Target, cytokinin riboside 5'-monophosphate phosphoribohydrolase from Naumannella: MSNAAGQVRRAGSITVFAGAAAGIDDRWAKTAYELGRLIAQGPGTLVFGAGGTGLMGAVSDGALDHGGHVVGVIPESMIEKEWARPDLTELIVTDGMHERKKIMASRADGFICLPGGAGTLEELVEIWSWVNLGFLDSRIVLLDDNGFWQPLLELVQHFERSEFLGEQTRRQLLVAEDPAEALVMALG

Starting nanobody (VHH): QVQLVETGGGSVQAGDSLTLSCAASERSLRLLTMGWYRQVPGKEREPVAALRASDGATNYADSVEGRFTISRDNAKNTMYLRMSSLKPEDTAVYYCAALFRVDGSRARSYWGQGTQVTVSS

The predicted pose of the binder on its target:
Amino acid sequence: MSNAAGQVRRAGSITVFAGAAAGIDDRWAKTAYELGRLIAQGPGTLVFGAGGTGLMGAVSDGALDHGGHVVGVIPESMIEKEWARPDLTELIVTDGMHERKKIMASRADGFICLPGGAGTLEELVEIWSWVNLGFLDSRIVLLDDNGFWQPLLELVQHFERSEFLGEQTRRQLLVAEDPAEALVMALG
Amino acid sequence: QVQLVETGGGSVQAGDSLTLSCAASERSLRLLTMGWYRQVPGKEREPVAALRASDGATNYADSVEGRFTISRDNAKNTMYLRMSSLKPEDTAVYYCAALFRVDGSRARSYWGQGTQVTVSS
């Protein structure tokens, strides 16, 4: 449906990386839920790893509760292990992790990274490498909720001071302190 | 069209056992996983147990591990949830769900209507 001036609201898709656990700080789940709500009410589409627990569950809850189009992408072998949500708008089941990441990236207008563990970090670093190599032209935003990502930012500064990483590459990682800021940055 | 029908719910006392059944009406789609979910009024639906169709691998929520067992009888196209050592906090509406591959990479979930389990102290 167009508005009266013929203008169509620009739809968009945000891929979110998030922990399968909730972590120790109750604020992280609340921030994840709010991000999901904002994605649903703004660009409209959330893409994520399909899991129903932890921050993954929280962000997808926020989007589903507010009418978002929620797309999960998960390898067949991980469905039970990651508790894939059976109530998503769309579920894409892949043959392996490579295809999962490819689809999650190909559908993204931007990336937002919530708190998480090694799996979340691996996803972030791979997308960051793809942007650095010119395979993607998307924005990558760390949602540094209550400083969660500060240790990574310190490590990245160490890489830069040690001359293993240039200023251009460091700047590809955008940093936001709240979900509204993160979403604005991701959509650029 | 896939239809899932749960049976076996009811009221029991703490410490009792109860077995839920979930019968599927259709076999033409490729089944990926089956599972049980539960919902307490005013709270979100939560996973309880899941079973992979291809090899029978299982996963359980921490709150029920060691007390609940998911199983499947392929000949009867029926999944079961055997619940032992029931506690009042297990009181909920229990839903079975099945995930089928419908084309290419896409999958679709189907849900039963839910069956009430009430555990009195």
């Amino acid at each position: 449906m167009s508005n009266a001036a013929g203008q169509v609201r620009r739809a968009g898709s945000i891929t979110v990386f998030a922990g399968a656990a909730a972590g120790i700080d109750d604020r992280w789940a609340k921030t994840a839920y709010e991000l999901g709500r904002l994605i649903a009410q703004g660009p409209g589409t959330l893409v994520f790893g399909a899991g129903g627990t932890g921050l993954m569950g929280a962000v997808s809850d926020g989007a589903l509760d507010h009418g978002g189009h929620v797309v999960g992408v998960i390898p067949e072998s991980m469905i039970e292990k990651e508790w894939a949500r059976p109530d998503l708008t769309e579920l894409i089941v892949t043959d392996g992790m490579h295809e999962r990441k490819k689809i999650m990236a190909s559908r993204a207008d931007g990336f937002i990274c919530l708190p998480g563990g090694a799996g979340t970090l691996e996803e972030l670093v791979e997308i960051w490498s793809w942007v650095n190599l010119g395979f993607l032209d998307s924005r990558i935003v760390l949602l540094d909720d209550n400083g969660f990502w500060q240790p990574l930012l310190e490590l990245v500064q160490h890489f830069e001071r040690s001359e293993f990483l240039g200023e251009q590459t460091r700047r590809q990682l955008l940093v936001a302190e709240d979900p509204a800021e993160a979403l604005v940055m991701a959509l650029g | 069209q896939v239809q899932l029908v749960e049976t076996g719910g009811g009221s029991v006392q703490a410490g009792d056992s109860l077995t839920l059944s979930c019968a599927a009406s259709e076999r033409s789609l490729r089944l990926l996983t089956m599972g049980w979910y539960r919902q307490v009024p005013g709270k979100e639906r939560e996973p309880v147990a899941a079973l992979r169709a291809s090899d029978g691998a299982t996963n359980y929520a921490d709150s029920v591990e060691g007390r609940f067992t998911i199983s499947r009888d392929n000949a009867k196209n029926t999944m079961y949830l055997r619940m032992s050592s029931l506690k009042p906090e297990d009181t909920a509406v229990y839903y079975c769900a099945a995930l089928f591959r419908v084309d290419g990479s896409r999958a679709r979930s189907y849900w039963g209507q839910g069956t009430q389990v009430t555990v009195s102290s």

The site centred on a target helix carrying Glu76, Ile79 and Glu80, the following loop with Trp83 and Pro86, and a strand running from Leu91 to Thr94. In the starting model, the binder's CDR1 and CDR2 loops met the helix, while CDR2 and framework residues covered the target loop. CDR3 reached Pro86 and lay along the strand, hydrogen-bonding backbone to backbone.

Residues are numbered sequentially along each chain, not by an antibody scheme. All structures and binding effects were computed, and confirming them would take experiments. Each variant was built from and compared with the incumbent, the best design up to that point.

## Variant 1: L32G/T33V

The CDR1 pair L32G/T33V ranked far lower than the starting design. Binder Leu32 had rested against target Glu76, Ile79 and Val93, while binder Thr33 had touched Ile79 and hydrogen-bonded to Glu80. The variant could not be placed reliably on the target. Glycine removed a hydrophobic side chain and valine removed a hydroxyl, so either could have been responsible. Neither was kept.

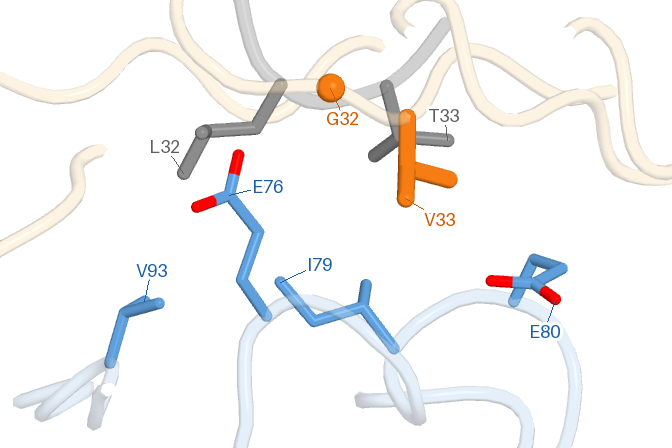
L32G/T33V beside target Glu76, Ile79, Glu80 and Val93, with old side chains in gray, new ones in orange and target residues in blue. Here and below, any dashes link polar atoms that lie close in one sampled model; the text goes by what most predictions agree on, which may be fewer bonds.

## Variant 2: L32W

With L32W alone, computed binding went down, and the starting design stayed the incumbent. Tryptophan still reached target Glu76 and Val93 but lost leucine's contact with Ile79. The salt bridge from binder Arg101 to Glu76 also disappeared. The broad, rigid indole probably fitted the space between helix and strand less well than leucine.

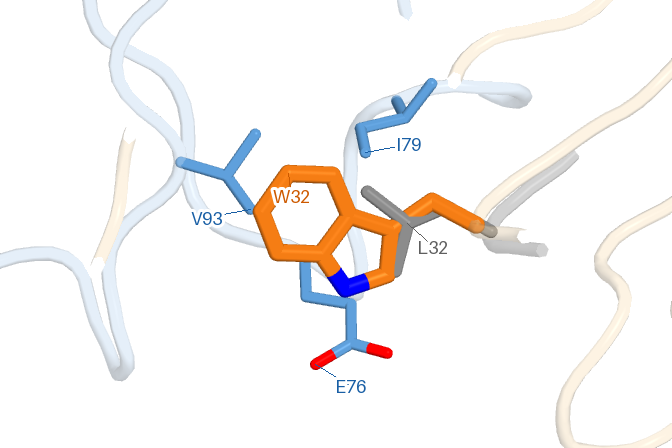
L32W with target Glu76, Ile79 and Val93.

## Variant 3: S109G

Predicted affinity increased sharply with S109G in CDR3, and this variant became the incumbent. Binder Ser109 had leaned on target Pro86 and hydrogen-bonded to its backbone, whereas glycine only grazed it.

Elsewhere, binder Leu99 gained contact with Pro86, binder Arg52 reached target Ile79, and binder Asn59 formed a hydrogen bond to the backbone of target Lys81. Binder Thr33 lost its hold on target Glu80. Removing the serine side chain may have let the nanobody settle more favorably across the site, even at the cost of local hydrogen bonding.

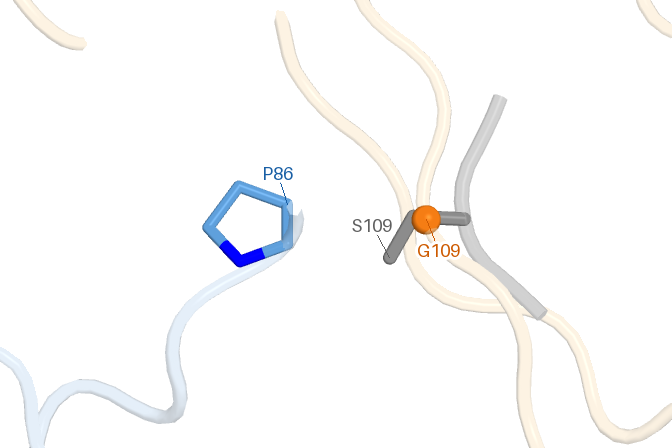
S109G next to target Pro86.

## Variant 4: T58K/G109V

Combining T58K in CDR2 with G109V in CDR3 gave a poorer predicted binder, which was set aside. Binder Thr58 had only brushed target Glu80, and lysine found no lasting partner. Valine restored packing against target Pro86.

Several shifts seen with S109G were reversed: binder Thr33 returned to Glu80, while binder Arg52 left target Ile79 and binder Asn59 lost its bond to target Lys81. This fitted the idea that a side chain at 109 altered how the binder sat, although T58K could have contributed.

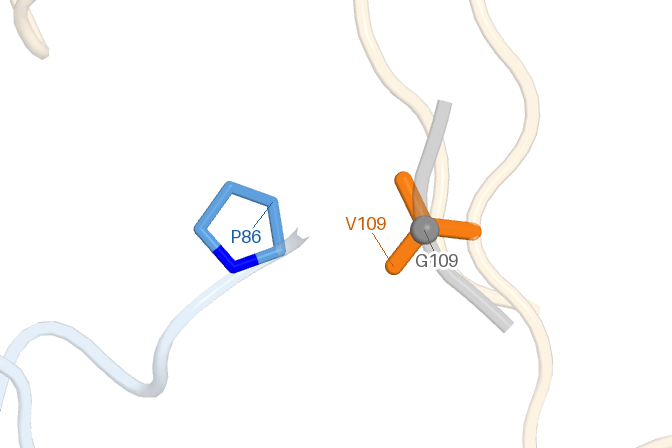
The G109V replacement beside target Pro86.

## Variant 5: Y110N

Y110N, at the end of CDR3, ranked far below the incumbent and was dropped. Binder Tyr110 had made only glancing contact with target Pro86, yet the asparagine variant yielded no dependable model of the complex. Target contacts did not explain this. The aromatic ring may have supported the shape of CDR3 from within the nanobody.

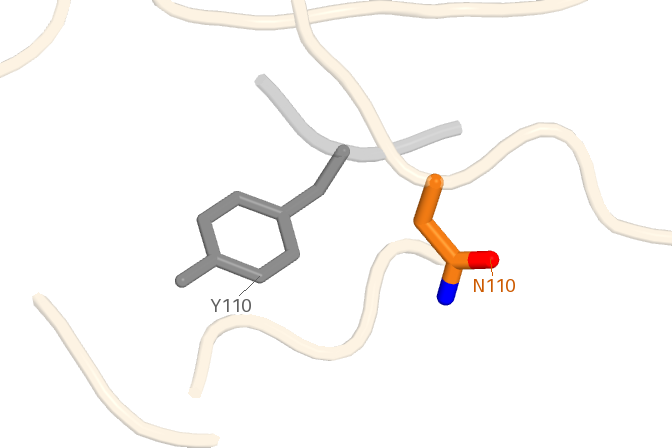
Y110N laid onto the earlier design's pose, with no target residue near enough to draw.

## Variant 6: R101Y

Computed binding was essentially unchanged by R101Y in CDR3, so the incumbent kept its arginine. Tyrosine exchanged the salt bridge with target Glu76 for a hydrogen bond and preserved the packing on Val93. Binder Arg106 also gained a salt bridge to target Glu90. Either the charge at 101 was dispensable as long as a polar group reached Glu76, or the new ion pair made up for it.

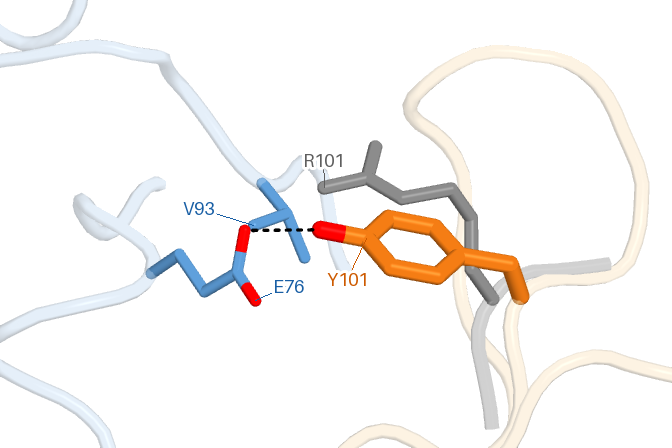
R101Y with target Glu76 and Val93.

## Variant 7: G109R

The CDR3 replacement G109R was expected to reduce affinity greatly, and glycine stayed. Arginine lay against target Pro86, and binder Arg106 paired with target Glu90, but binder Leu32 and Arg52 both lost contact with target Ile79. Serine, valine and arginine had now each packed on Pro86 in designs that ranked below the glycine version. A side chain here seemed to come at the expense of the fit along the helix.

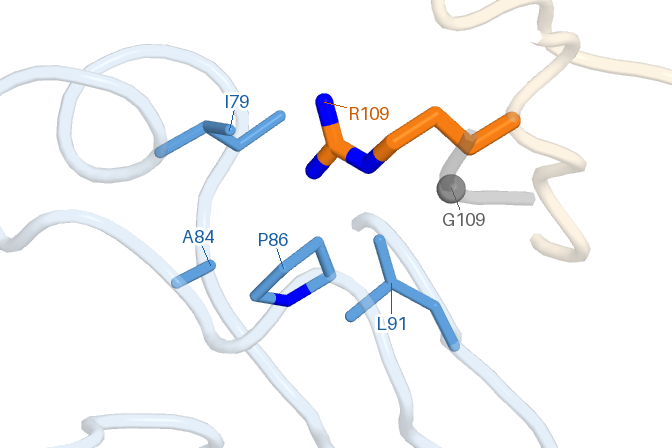
G109R among target Ile79, Ala84, Pro86 and Leu91.

## Variant 8: N59K

Predicted affinity decreased with N59K in CDR2, which was not carried forward. Binder Asn59 had hydrogen-bonded to the backbone of target Glu80 and Lys81. Lysine lay against these residues and Trp83 without making those bonds.

Binder Arg52 and Leu99 also moved off target Ile79, and new framework contacts with target Thr53, Ala84 and Asp87 evidently did not compensate. A short, neutral amide probably suited this stretch of backbone better than a long, charged chain.

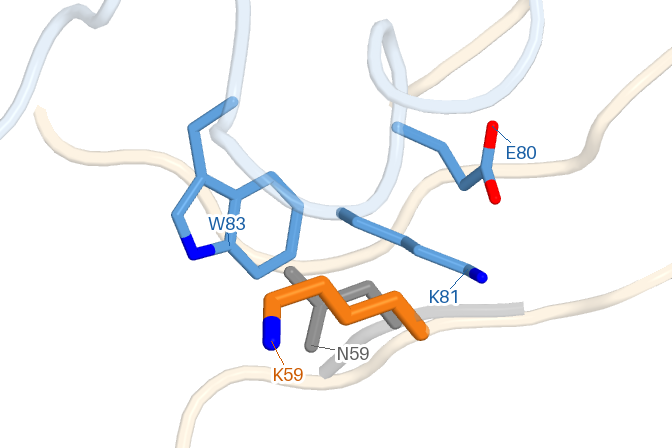
N59K with target Glu80, Lys81 and Trp83.

## Variant 9: A50I

A50I in CDR2 made a much poorer predicted binder, leaving the incumbent in place. Alanine and isoleucine both sat against target Glu80 and Trp83, so the contacts alone gave no explanation. One plausible reading was that the space accommodated a methyl group but was too tight for a larger, branched side chain.

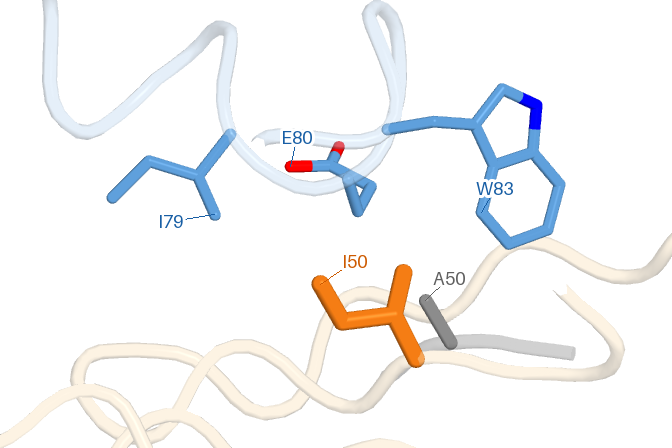
A50I beside target Ile79, Glu80 and Trp83.

## Variant 10: L51I/A107L

Computed binding fell steeply when L51I in CDR2 was paired with A107L in CDR3, and both were discarded. Binder Leu51 had scarcely reached target Glu80. Binder Ala107 had packed against target Leu91 and shared a backbone hydrogen bond with it.

No trustworthy bound arrangement emerged for the variant. Leucine at 107 may have crowded the pairing with the target strand, but an effect of isoleucine on the shape of CDR2 could not be excluded.

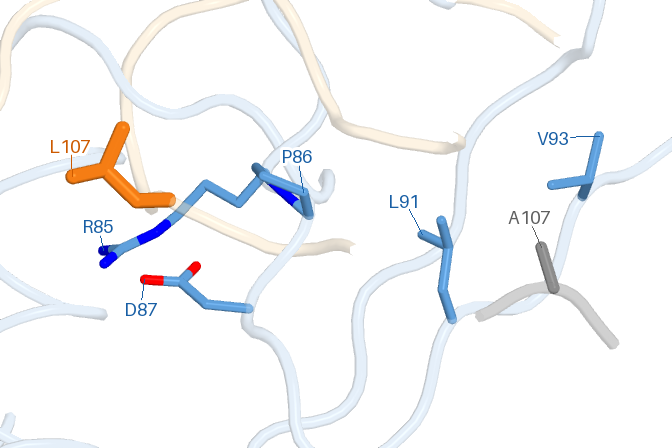
A107L laid onto the earlier design's pose, near target Arg85, Pro86, Asp87, Leu91 and Val93.

## Variant 11: S54Y

The CDR2 replacement S54Y ranked much lower and was not retained. Binder Ser54 had been at the rim of the interface, just within reach of target Glu76. With tyrosine, the nanobody was modelled in a different pose, where the new side chain met target Tyr33 and hydrogen-bonded to target Asp61. Those contacts belonged to another arrangement altogether, apparently a less favorable one.

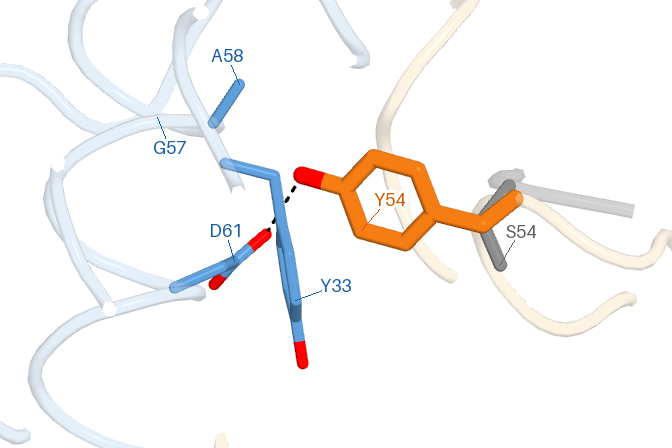
S54Y with the old binder laid onto the new pose, near target Tyr33, Gly57, Ala58 and Asp61.

## Variant 12: R30F/S105G

R30F/S105G, spanning CDR1 and CDR3, caused a large decrease in predicted affinity and was rejected. Binder Arg30 had formed a salt bridge with target Glu76, and binder Ser105 had paired with the backbone of target Val93. The variant's position on the target was uncertain. Phenylalanine could not supply the charge, and glycine might have loosened CDR3, but their effects could not be separated here.

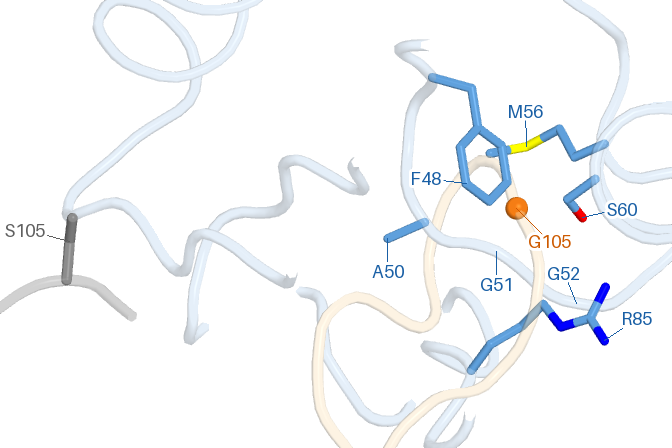
S105G laid onto the earlier design's pose, with target residues including Phe48, Met56, Ser60 and Arg85.

## Variant 13: R30Y

On its own, R30Y in CDR1 ranked far lower, so arginine remained. Once again the salt bridge partner for target Glu76 was gone, and no convincing complex was found. Both variants with an aromatic residue at 30 had fared badly, suggesting that the positive charge mattered, that a ring was poorly tolerated, or both. The same replacement had been neutral at binder position 101, although that arginine also met Glu76.

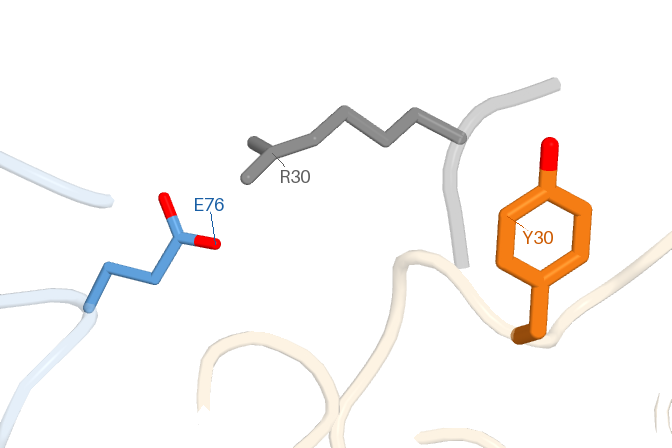
R30Y laid onto the earlier design's pose, beside target Glu76.

## Variant 14: L99F/A107G

The CDR3 pair L99F/A107G was expected to enhance affinity, and it became the new incumbent. Like leucine, binder Phe99 touched target Ile79, Ala84 and Pro86, but it reached Arg85 in place of Leu91. Binder Gly107 gave up packing on Leu91 while keeping the backbone hydrogen bond.

In the framework, binder Tyr37 traded its contact with Pro86 for a hydrogen bond to the Ala84 backbone, and binder Pro47 reached target Thr53. Binder Thr33 regained contact with target Glu80, while binder Arg52 left Ile79. The flat ring may have matched the target loop better, perhaps with glycine making room, but this variant alone could not assign the credit.

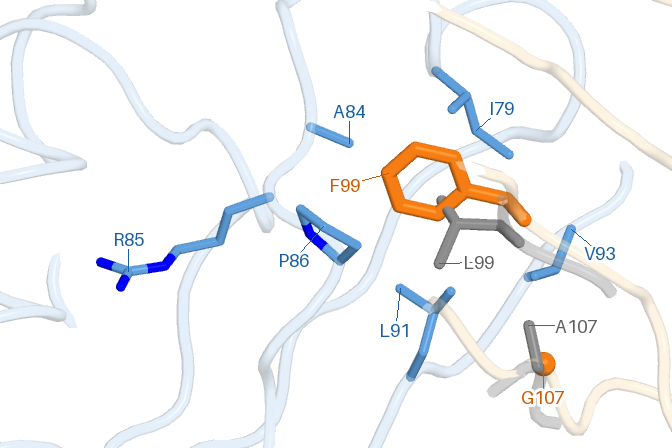
L99F/A107G with target Ile79, Ala84, Arg85, Pro86, Leu91 and Val93.

## Variant 15: F99L

Computed binding went down with F99L, which restored leucine in CDR3 while leaving Gly107 in place. Leucine touched target Ala84, Pro86 and Leu91 but missed Ile79 and Arg85. Binder Leu32 also lost target Val93, binder Thr33 lost Glu80, and binder Trp111 lost a hydrogen bond to Asp87.

Phenylalanine was kept. This reversion isolated its benefit alongside Gly107, probably from bridging the helix and loop, but did not show whether A107G itself helped.

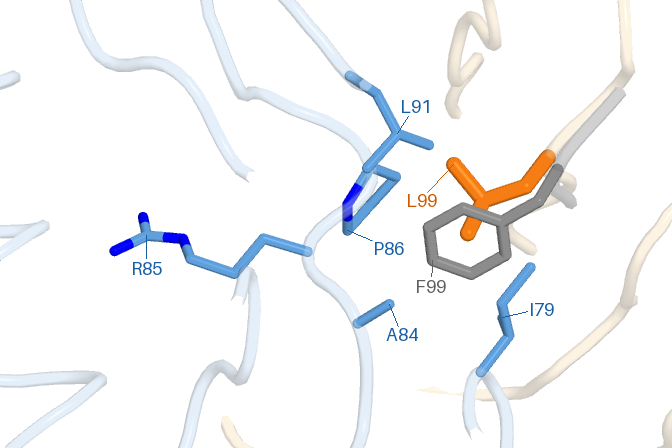
F99L among target Ile79, Ala84, Arg85, Pro86 and Leu91.

## The resulting design

The best design overall was variant 14, carrying L99F/A107G/G109 in CDR3, the last from the earlier S109G replacement. It ranked far higher than the starting nanobody, and its interface was predicted with confidence.

Final sequence: QVQLVETGGGSVQAGDSLTLSCAASERSLRLLTMGWYRQVPGKEREPVAALRASDGATNYADSVEGRFTISRDNAKNTMYLRMSSLKPEDTAVYYCAAFFRVDGSRGRGYWGQGTQVTVSS

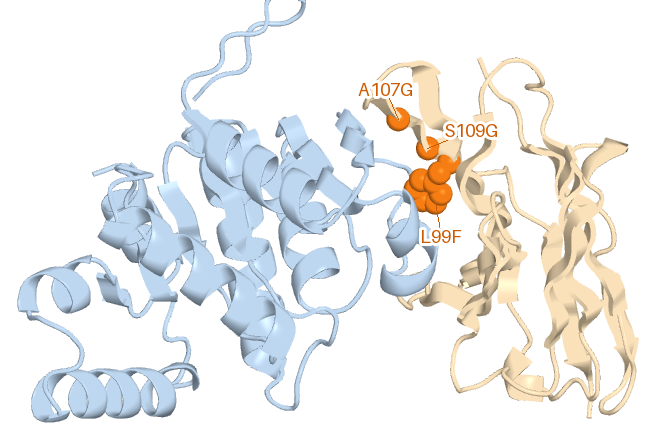
The whole final complex, with the target in pale blue, the binder in pale orange and the side chains changed by L99F/A107G/S109G as orange spheres.

## What the predictions favored

Along the target helix, the predictions favored positive charge around a hydrophobic contact. Binder Arg30 and Arg101 paired with target Glu76, binder Arg52 with Glu80, and binder Leu32 spanned Ile79 and Val93. Position 101 also accepted tyrosine. Near target Trp83, they preferred a small alanine at binder position 50 and an asparagine at 59 able to bond to the backbone.

In CDR3, they favored phenylalanine at 99 against target Ile79 and the Ala84 to Pro86 loop, with glycine at 109. Binder Ser105 and a small residue at 107 maintained backbone pairing with the target strand. Framework Tyr37, Pro47 and Trp111 completed the modelled interface, though they, like Arg52, were never varied.

The replacements to avoid were aromatics at binder positions 30, 32 and 54, extra bulk at 50 and possibly 107, lysine at 59, a side chain at 109, and asparagine in place of Tyr110.